The target is a stress-response A/B barrel domain-containing protein from the PVC group.

Target sequence, possibly a single domain: MNAKSTALAGLACLLTGCTTMRNSTTTEKPMIVHSVFFKLKHDKGSQAEAGFLAQAAELSGIPGVENFQTLKETSPKNNFDFGLSMEFADQAAYDGYNTHPDHVRFVQEVWLKEVVEFQEIDYVPIAD

Starting nanobody, numbered sequentially along the chain: QVQLQESGGGLVMTGGSLRLSCAVSGRTSSIYLIAWFRQAPGKEREFVSGMFWDSGITYSADSVKDRFTISRDKTKNTVYLQMNSLKPEDTAVYYCAANDSGYFNPDDLEGLFDYWGQGTQVTVSS

A model of the two together, with the target as the first chain:
Amino acid sequence: MNAKSTALAGLACLLTGCTTMRNSTTTEKPMIVHSVFFKLKHDKGSQAEAGFLAQAAELSGIPGVENFQTLKETSPKNNFDFGLSMEFADQAAYDGYNTHPDHVRFVQEVWLKEVVEFQEIDYVPIAD
Amino acid sequence: QVQLQESGGGLVMTGGSLRLSCAVSGRTSSIYLIAWFRQAPGKEREFVSGMFWDSGITYSADSVKDRFTISRDKTKNTVYLQMNSLKPEDTAVYYCAANDSGYFNPDDLEGLFDYWGQGTQVTVSS
């Protein structure tokens, strides 16, 4: 029964995997994962909360920002309610984001006024 | 390990200006936040002005935000506090402090900081 074409999908996955590995170049400057976990002063489910998250999502338009996510925490293990996650190809892209006028304005006019507390953590993949 | 050393304190007349310096040494690449605090005689230590080290974004206590400016020179690993329009109530020991954790909570600013200088005395006379 070849109706699912499982062998053909396997061959396509192998060819795709080979192409992906061939095109996947590991650089000496691995991707930077930038994450921030935070709690807002706004009531849960309020329009102000939703407005904040919508403004934060606009950061995804800053040059160099990749894989931007707005995240809701589901764990009762800390005081945070949300997270932002994004990626940069290198330190230069991250520095450009960090000093970009839109980012600076968002931090000064929105973030520092509406966030009760936050934790910033940056990562690089562990090379193997 | 981050080490901090303040300098530039002294006696100044009401309405005058003074610039404090904080020399930063050790693992300076790990600094996330740097700030000035002060403690007046008989009072608890209070936040004055702070900075996110890499972005240069600043935040200041409302009582000083129009008169005091924090700045840095990353090439010299030095942080400054420019104090203008000084008043007798600004008399205090001023401390430089640093944090390398990436944590921020504006309601517990003093608790954020693990590294402290020894302080420099500022006295504002009438």

Every structure we look at is a model, and every binding outcome is predicted from such models rather than measured.

## Trial 1: S55N

We begin in the binder's CDR2 with S55N, where the serine rests against the target's N98. Computed binding stays about level. The asparagine adds a hydrogen bond to N98, but probably only trades away one with water. We keep the starting design as the current lead.

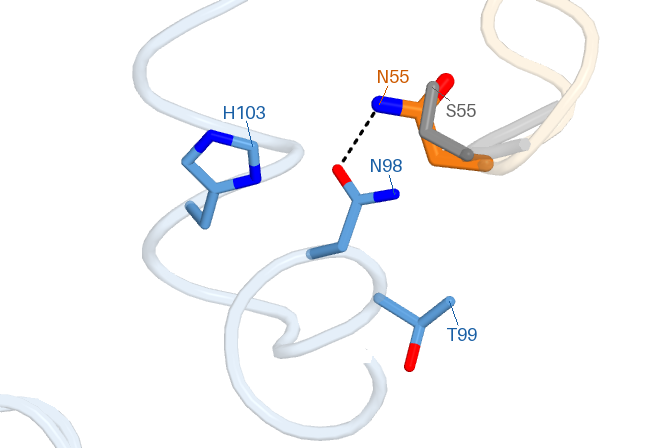
S55N near target N98, T99 and H103, with the old side chain gray, the new one orange and target residues blue. Each close-up shows one of several predicted models, with close polar atoms joined by dashes; the text follows the consensus of the predictions, so the two can differ.

## Trial 2: Y32F and S55P

Now take two mutations, Y32F in CDR1 and S55P. The tyrosine touches and hydrogen-bonds to target E120, while the serine meets target N98. The calculation has no real preference, so neither is kept.

F32 loses the hydrogen bond but touches both E120 and target F118. P55 reaches target N98 and T99, and binder F104 loses contact with target L112. Gains and losses may be cancelling.

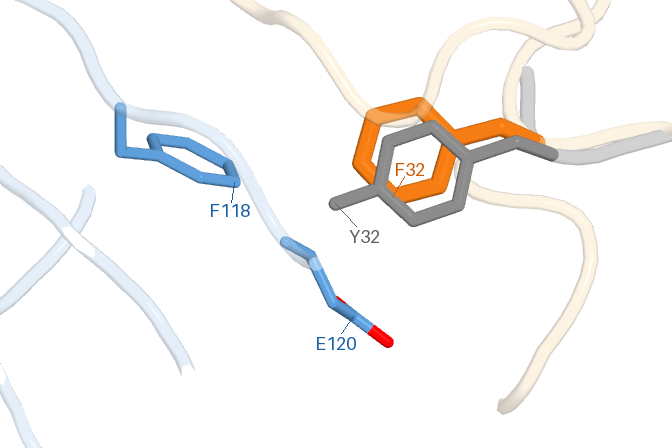
Y32F beside target F118 and E120.

## Trial 3: Y32F

What about Y32F alone, removing the hydroxyl that bonds to target E120? Computed binding goes up, and this becomes the current lead.

The ring again meets target F118 and E120, and binder N105 gains a hydrogen bond to target E117. A nonpolar ring seems to suit the neighborhood of F118. In hindsight, the proline probably offset that benefit.

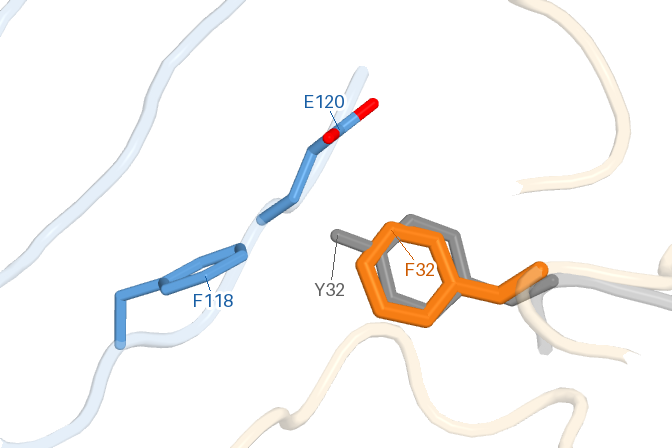
Y32F with target F118 and E120.

## Trial 4: F104W and P106R

We move to CDR3 for F104W and P106R. The phenylalanine lies against target L112 and F118 and pairs its backbone with F118, while the proline just grazes target V115 and V116. The modelled interface improves greatly, and we carry both mutations forward.

W104 keeps the same partners, with a larger ring to cover them. R106 settles against V116 and forms a backbone hydrogen bond with it, plausibly because arginine has the backbone NH that proline lacks. The gain comes even though R106 is near the target's positive K41, binder Y103 loses a contact with F118, and N105 loses its new hydrogen bond. We cannot divide the credit between the mutations.

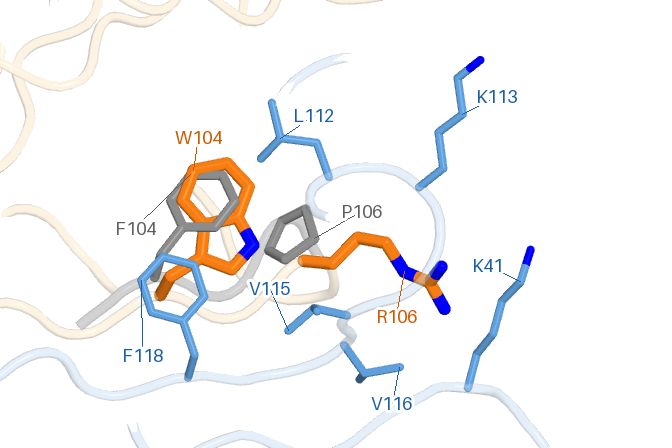
F104W and P106R among target K41, L112, K113, V115, V116 and F118.

## Trial 5: W104K

Next, W104K replaces the ring covering target L112 and F118 with lysine. By the model, this variant is far less likely to bind, and we discard it. It cannot be placed reliably on the target, so we have no new contacts to read. A flexible, charged side chain is presumably a poor cover for that hydrophobic patch.

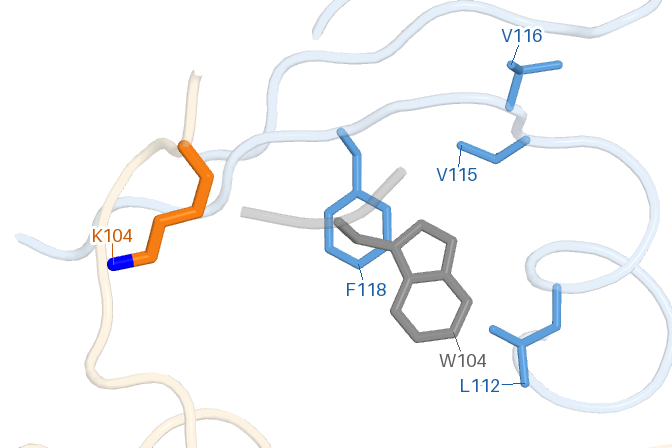
W104K laid onto the earlier design's pose, near target L112, V115, V116 and F118.

## Trial 6: Y103D

One residue back, we try Y103D. This tyrosine lies along target E117 and Q119 and hydrogen-bonds to E117. Computed binding goes down sharply, so the tyrosine stays.

The aspartate bonds to Q119, but the pose shifts. Binder S101 and G102 lose their backbone hydrogen bonds to Q119, and N105 leaves E117. Losing the ring likely unsettles the loop, and a negative charge near E117 may add repulsion.

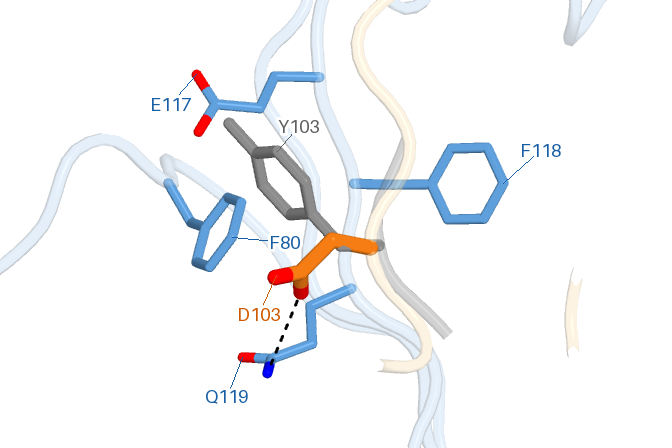
Y103D near target F80, E117, F118 and Q119.

## Trial 7: S55R and R106G

Here S55R changes the serine beside target N98, and R106G removes the side chain resting on target V116. The calculation disfavors the pair, and we drop it.

R55 touches target N98 and H103 and makes a salt bridge with E120. G106 retains the backbone bond but loses the packing against V116. That loss, or glycine's flexibility, may outweigh the salt bridge, though the arginine could itself be costly.

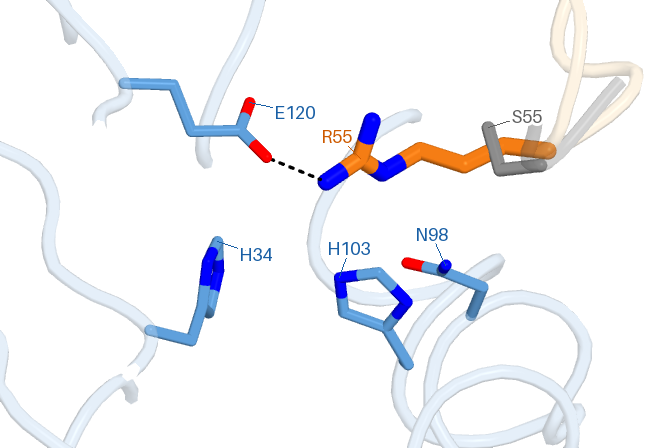
S55R among target H34, N98, H103 and E120.

## Trial 8: W104Y and R106L

Consider W104Y with R106L. The tryptophan spans target L112 and F118, and the arginine contacts target V116 close to K41. The modelled interface deteriorates, and the current lead stands.

Both backbone bonds survive, and L106 still touches V116 without bringing a charge near K41. Y104, however, meets F118 and misses L112. Reduced hydrophobic coverage is a plausible cause, but the leucine may share responsibility.

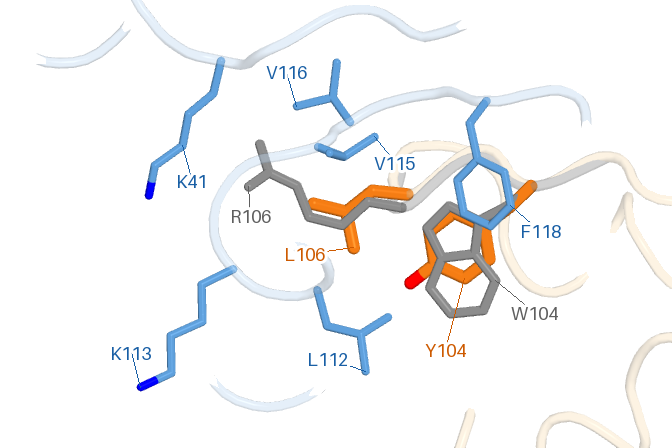
W104Y and R106L with target K41, L112, K113, V115, V116 and F118.

## Trial 9: S101D

S101D alters a CDR3 residue whose backbone hydrogen-bonds to target Q119. Computed binding hardly moves, and we keep the serine. Aspartate makes the same backbone bond, which suggests that the side chain matters little here.

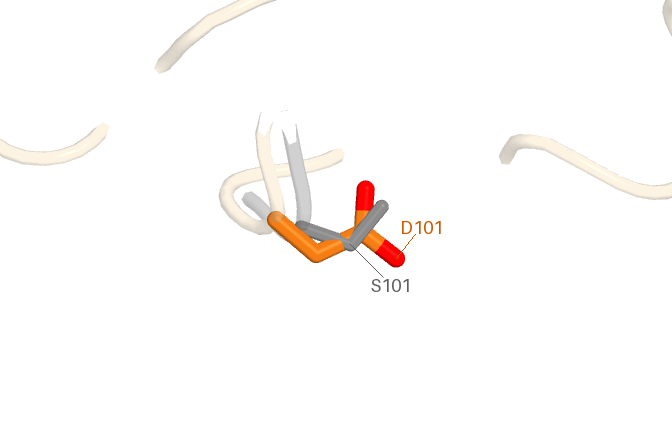
S101D, with no target residue close enough to be drawn.

## Trial 10: S101N and R106Y

Now we combine S101N, at that backbone contact with target Q119, and R106Y, at the contact with target V116. The model finds this design less likely to bind, so we set it aside.

N101 keeps its backbone bond, and Y106 keeps both its bond and its packing, so the contacts don't explain the decline. Since position 101 tolerated aspartate, suspicion falls on 106.

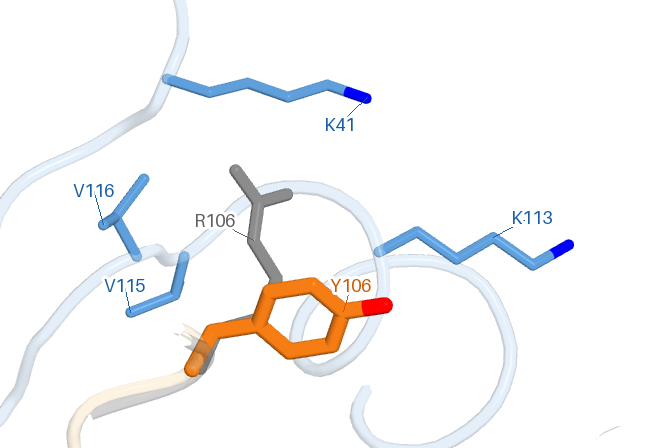
R106Y near target K41, K113, V115 and V116.

## Trial 11: F52I

Back in CDR2, F52I changes another ring that sits against target L112 and F118. Computed binding goes down, and F52 stays. Isoleucine merely brushes target V107, and binder F32 loses contact with target E120. The shorter, branched side chain apparently cannot reach the patch.

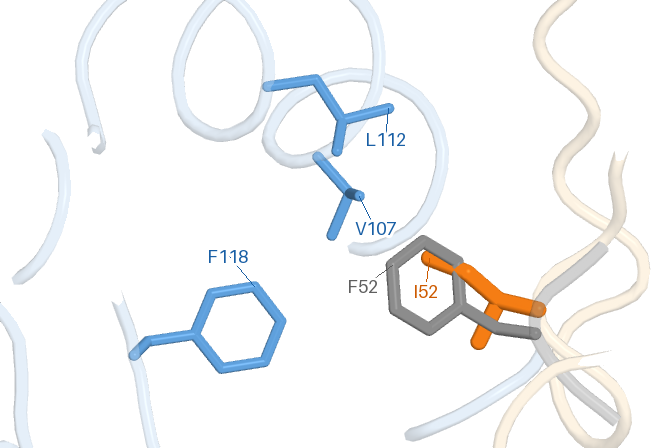
F52I beside target V107, L112 and F118.

## Trial 12: D54S

Nearby, D54S replaces an aspartate that only skims target N98. The modelled interface is about as good as before, and we leave the current lead alone. Serine lightly touches target N98 and T99, and binder R106 is no longer close to target K41. Position 54 looks peripheral.

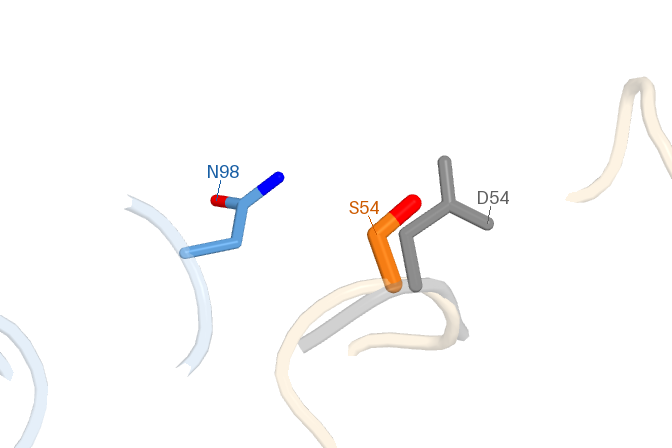
D54S next to target N98.

## Trial 13: S55Q and R106N

We turn to S55Q and R106N, whose original residues touch target N98 and V116, respectively. This combination is disfavored by the calculation and is not kept.

Q55 still meets N98. N106 preserves the V116 contacts and even adds a hydrogen bond to the backbone of target V115, so the contacts offer no clear explanation. Every pair that removes R106 has fared worse, hinting that arginine contributes, though no trial isolates it.

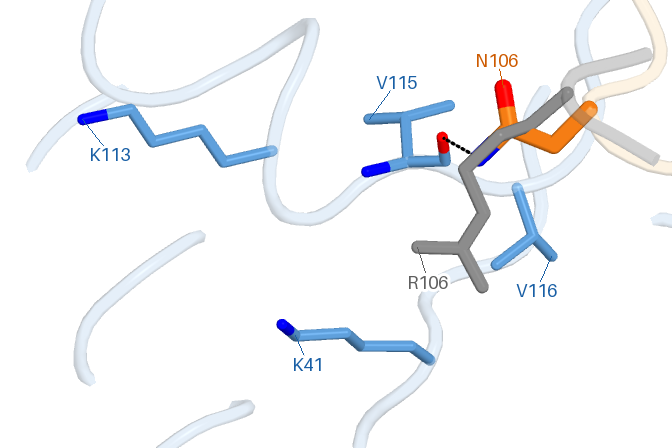
R106N with target K41, K113, V115 and V116.

## Trial 14: F52L

F52L offers leucine in place of the ring against target L112 and F118. Predicted binding goes down, so we retain phenylalanine. Like isoleucine, leucine leaves both partners and makes only a glancing contact with target V107. Being hydrophobic seems insufficient without the ring's reach and flat shape.

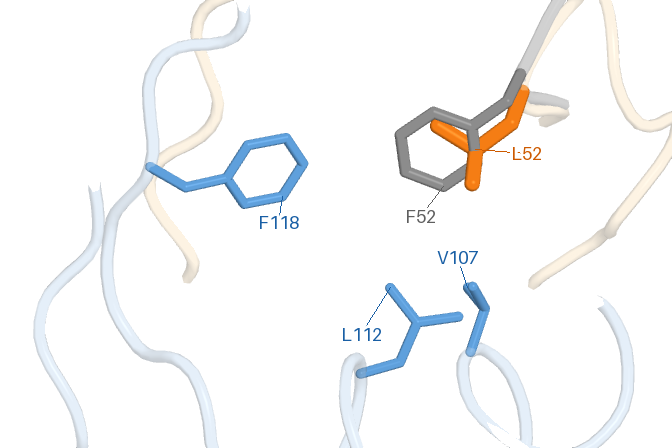
F52L near target V107, L112 and F118.

## Trial 15: I57R

With I57R, we change a CDR2 residue nestled against the target helix at V104, V107 and Q108. The modelled interface deteriorates badly, and isoleucine stays.

Arginine touches the same residues, but binder F52 loses target F118 and binder S55 loses target N98. A long, charged side chain probably fits poorly against the valines and disturbs the surrounding loop.

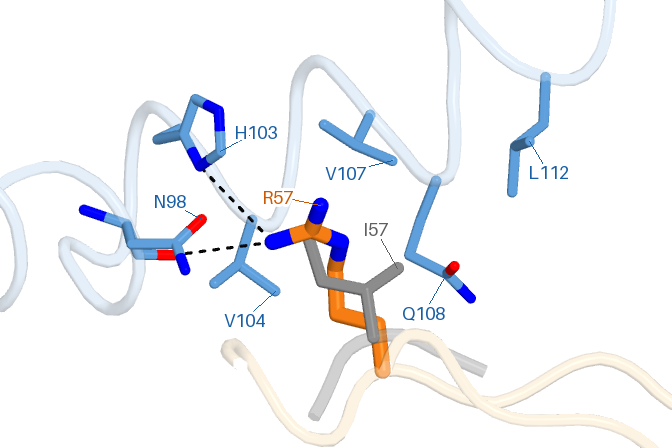
I57R among target N98, H103, V104, V107, Q108 and L112.

## Trial 16: Y103P

Y103P puts proline where tyrosine meets target E117 and Q119. The calculation strongly disfavors it, and the current lead holds.

Proline touches only Q119. Binder S101 and G102 lose their backbone bonds to Q119, and G102 also loses its bond with target E120. As with aspartate, removing the tyrosine seems to undermine the neighboring backbone, and proline's rigidity may compound that.

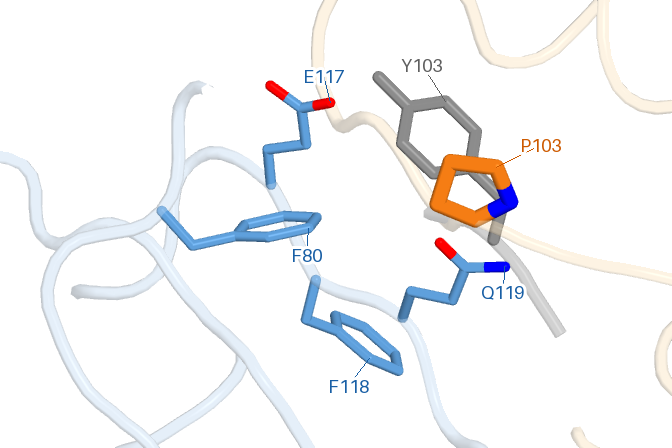
Y103P beside target F80, E117, F118 and Q119.

## Trial 17: S55N and S101D

Here we put S55N and S101D together, changing the serines that contact target N98 and Q119. Computed binding is essentially unchanged, and neither is adopted. N55 adds its hydrogen bond to N98, and D101 keeps the backbone bond to Q119. Together, as separately, they appear to be simply tolerated.

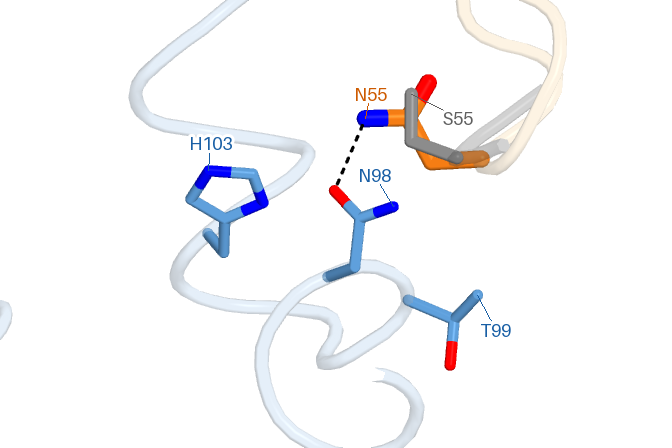
S55N with target N98, T99 and H103.

## What the target wants

The best design overall comes from trial 4 and carries Y32F, F104W and P106R. Its interface is modelled with confidence, and its computed binding is far above that of the start.

Final sequence: QVQLQESGGGLVMTGGSLRLSCAVSGRTSSIFLIAWFRQAPGKEREFVSGMFWDSGITYSADSVKDRFTISRDKTKNTVYLQMNSLKPEDTAVYYCAANDSGYWNRDDLEGLFDYWGQGTQVTVSS

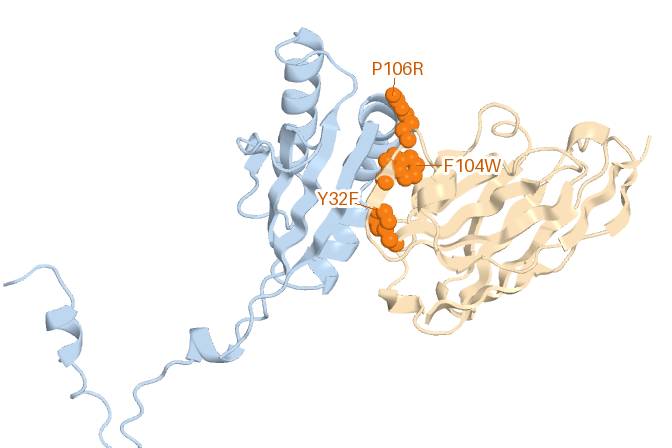
The final complex, with the target pale blue, the binder pale orange and the side chains that differ from the start as orange spheres.

So what should you take away? The predictions favor aromatic cover for the target's L112 and F118: tryptophan at binder position 104 and phenylalanine at 52, supported by Y59 against L112 and F32 against F118. They also favor a compact hydrophobic residue, isoleucine, at 57 against the target helix.

Along the target strand from V116 to E120, they favor backbone hydrogen bonds from binder positions 101, 102, 104 and 106, with tyrosine at 103 apparently steadying the loop. Arginine is the best-supported choice at 106, although it was only ever changed alongside another residue. Positions 54, 55 and 101 accept some small polar substitutions without predicted gain.

The predictions argue against positive charge at 57 or 104, aliphatic replacements at 52, and aspartate or proline at 103. Above all, they favor preserving the hydrophobic cover and backbone pairing over adding side-chain hydrogen bonds at the edges.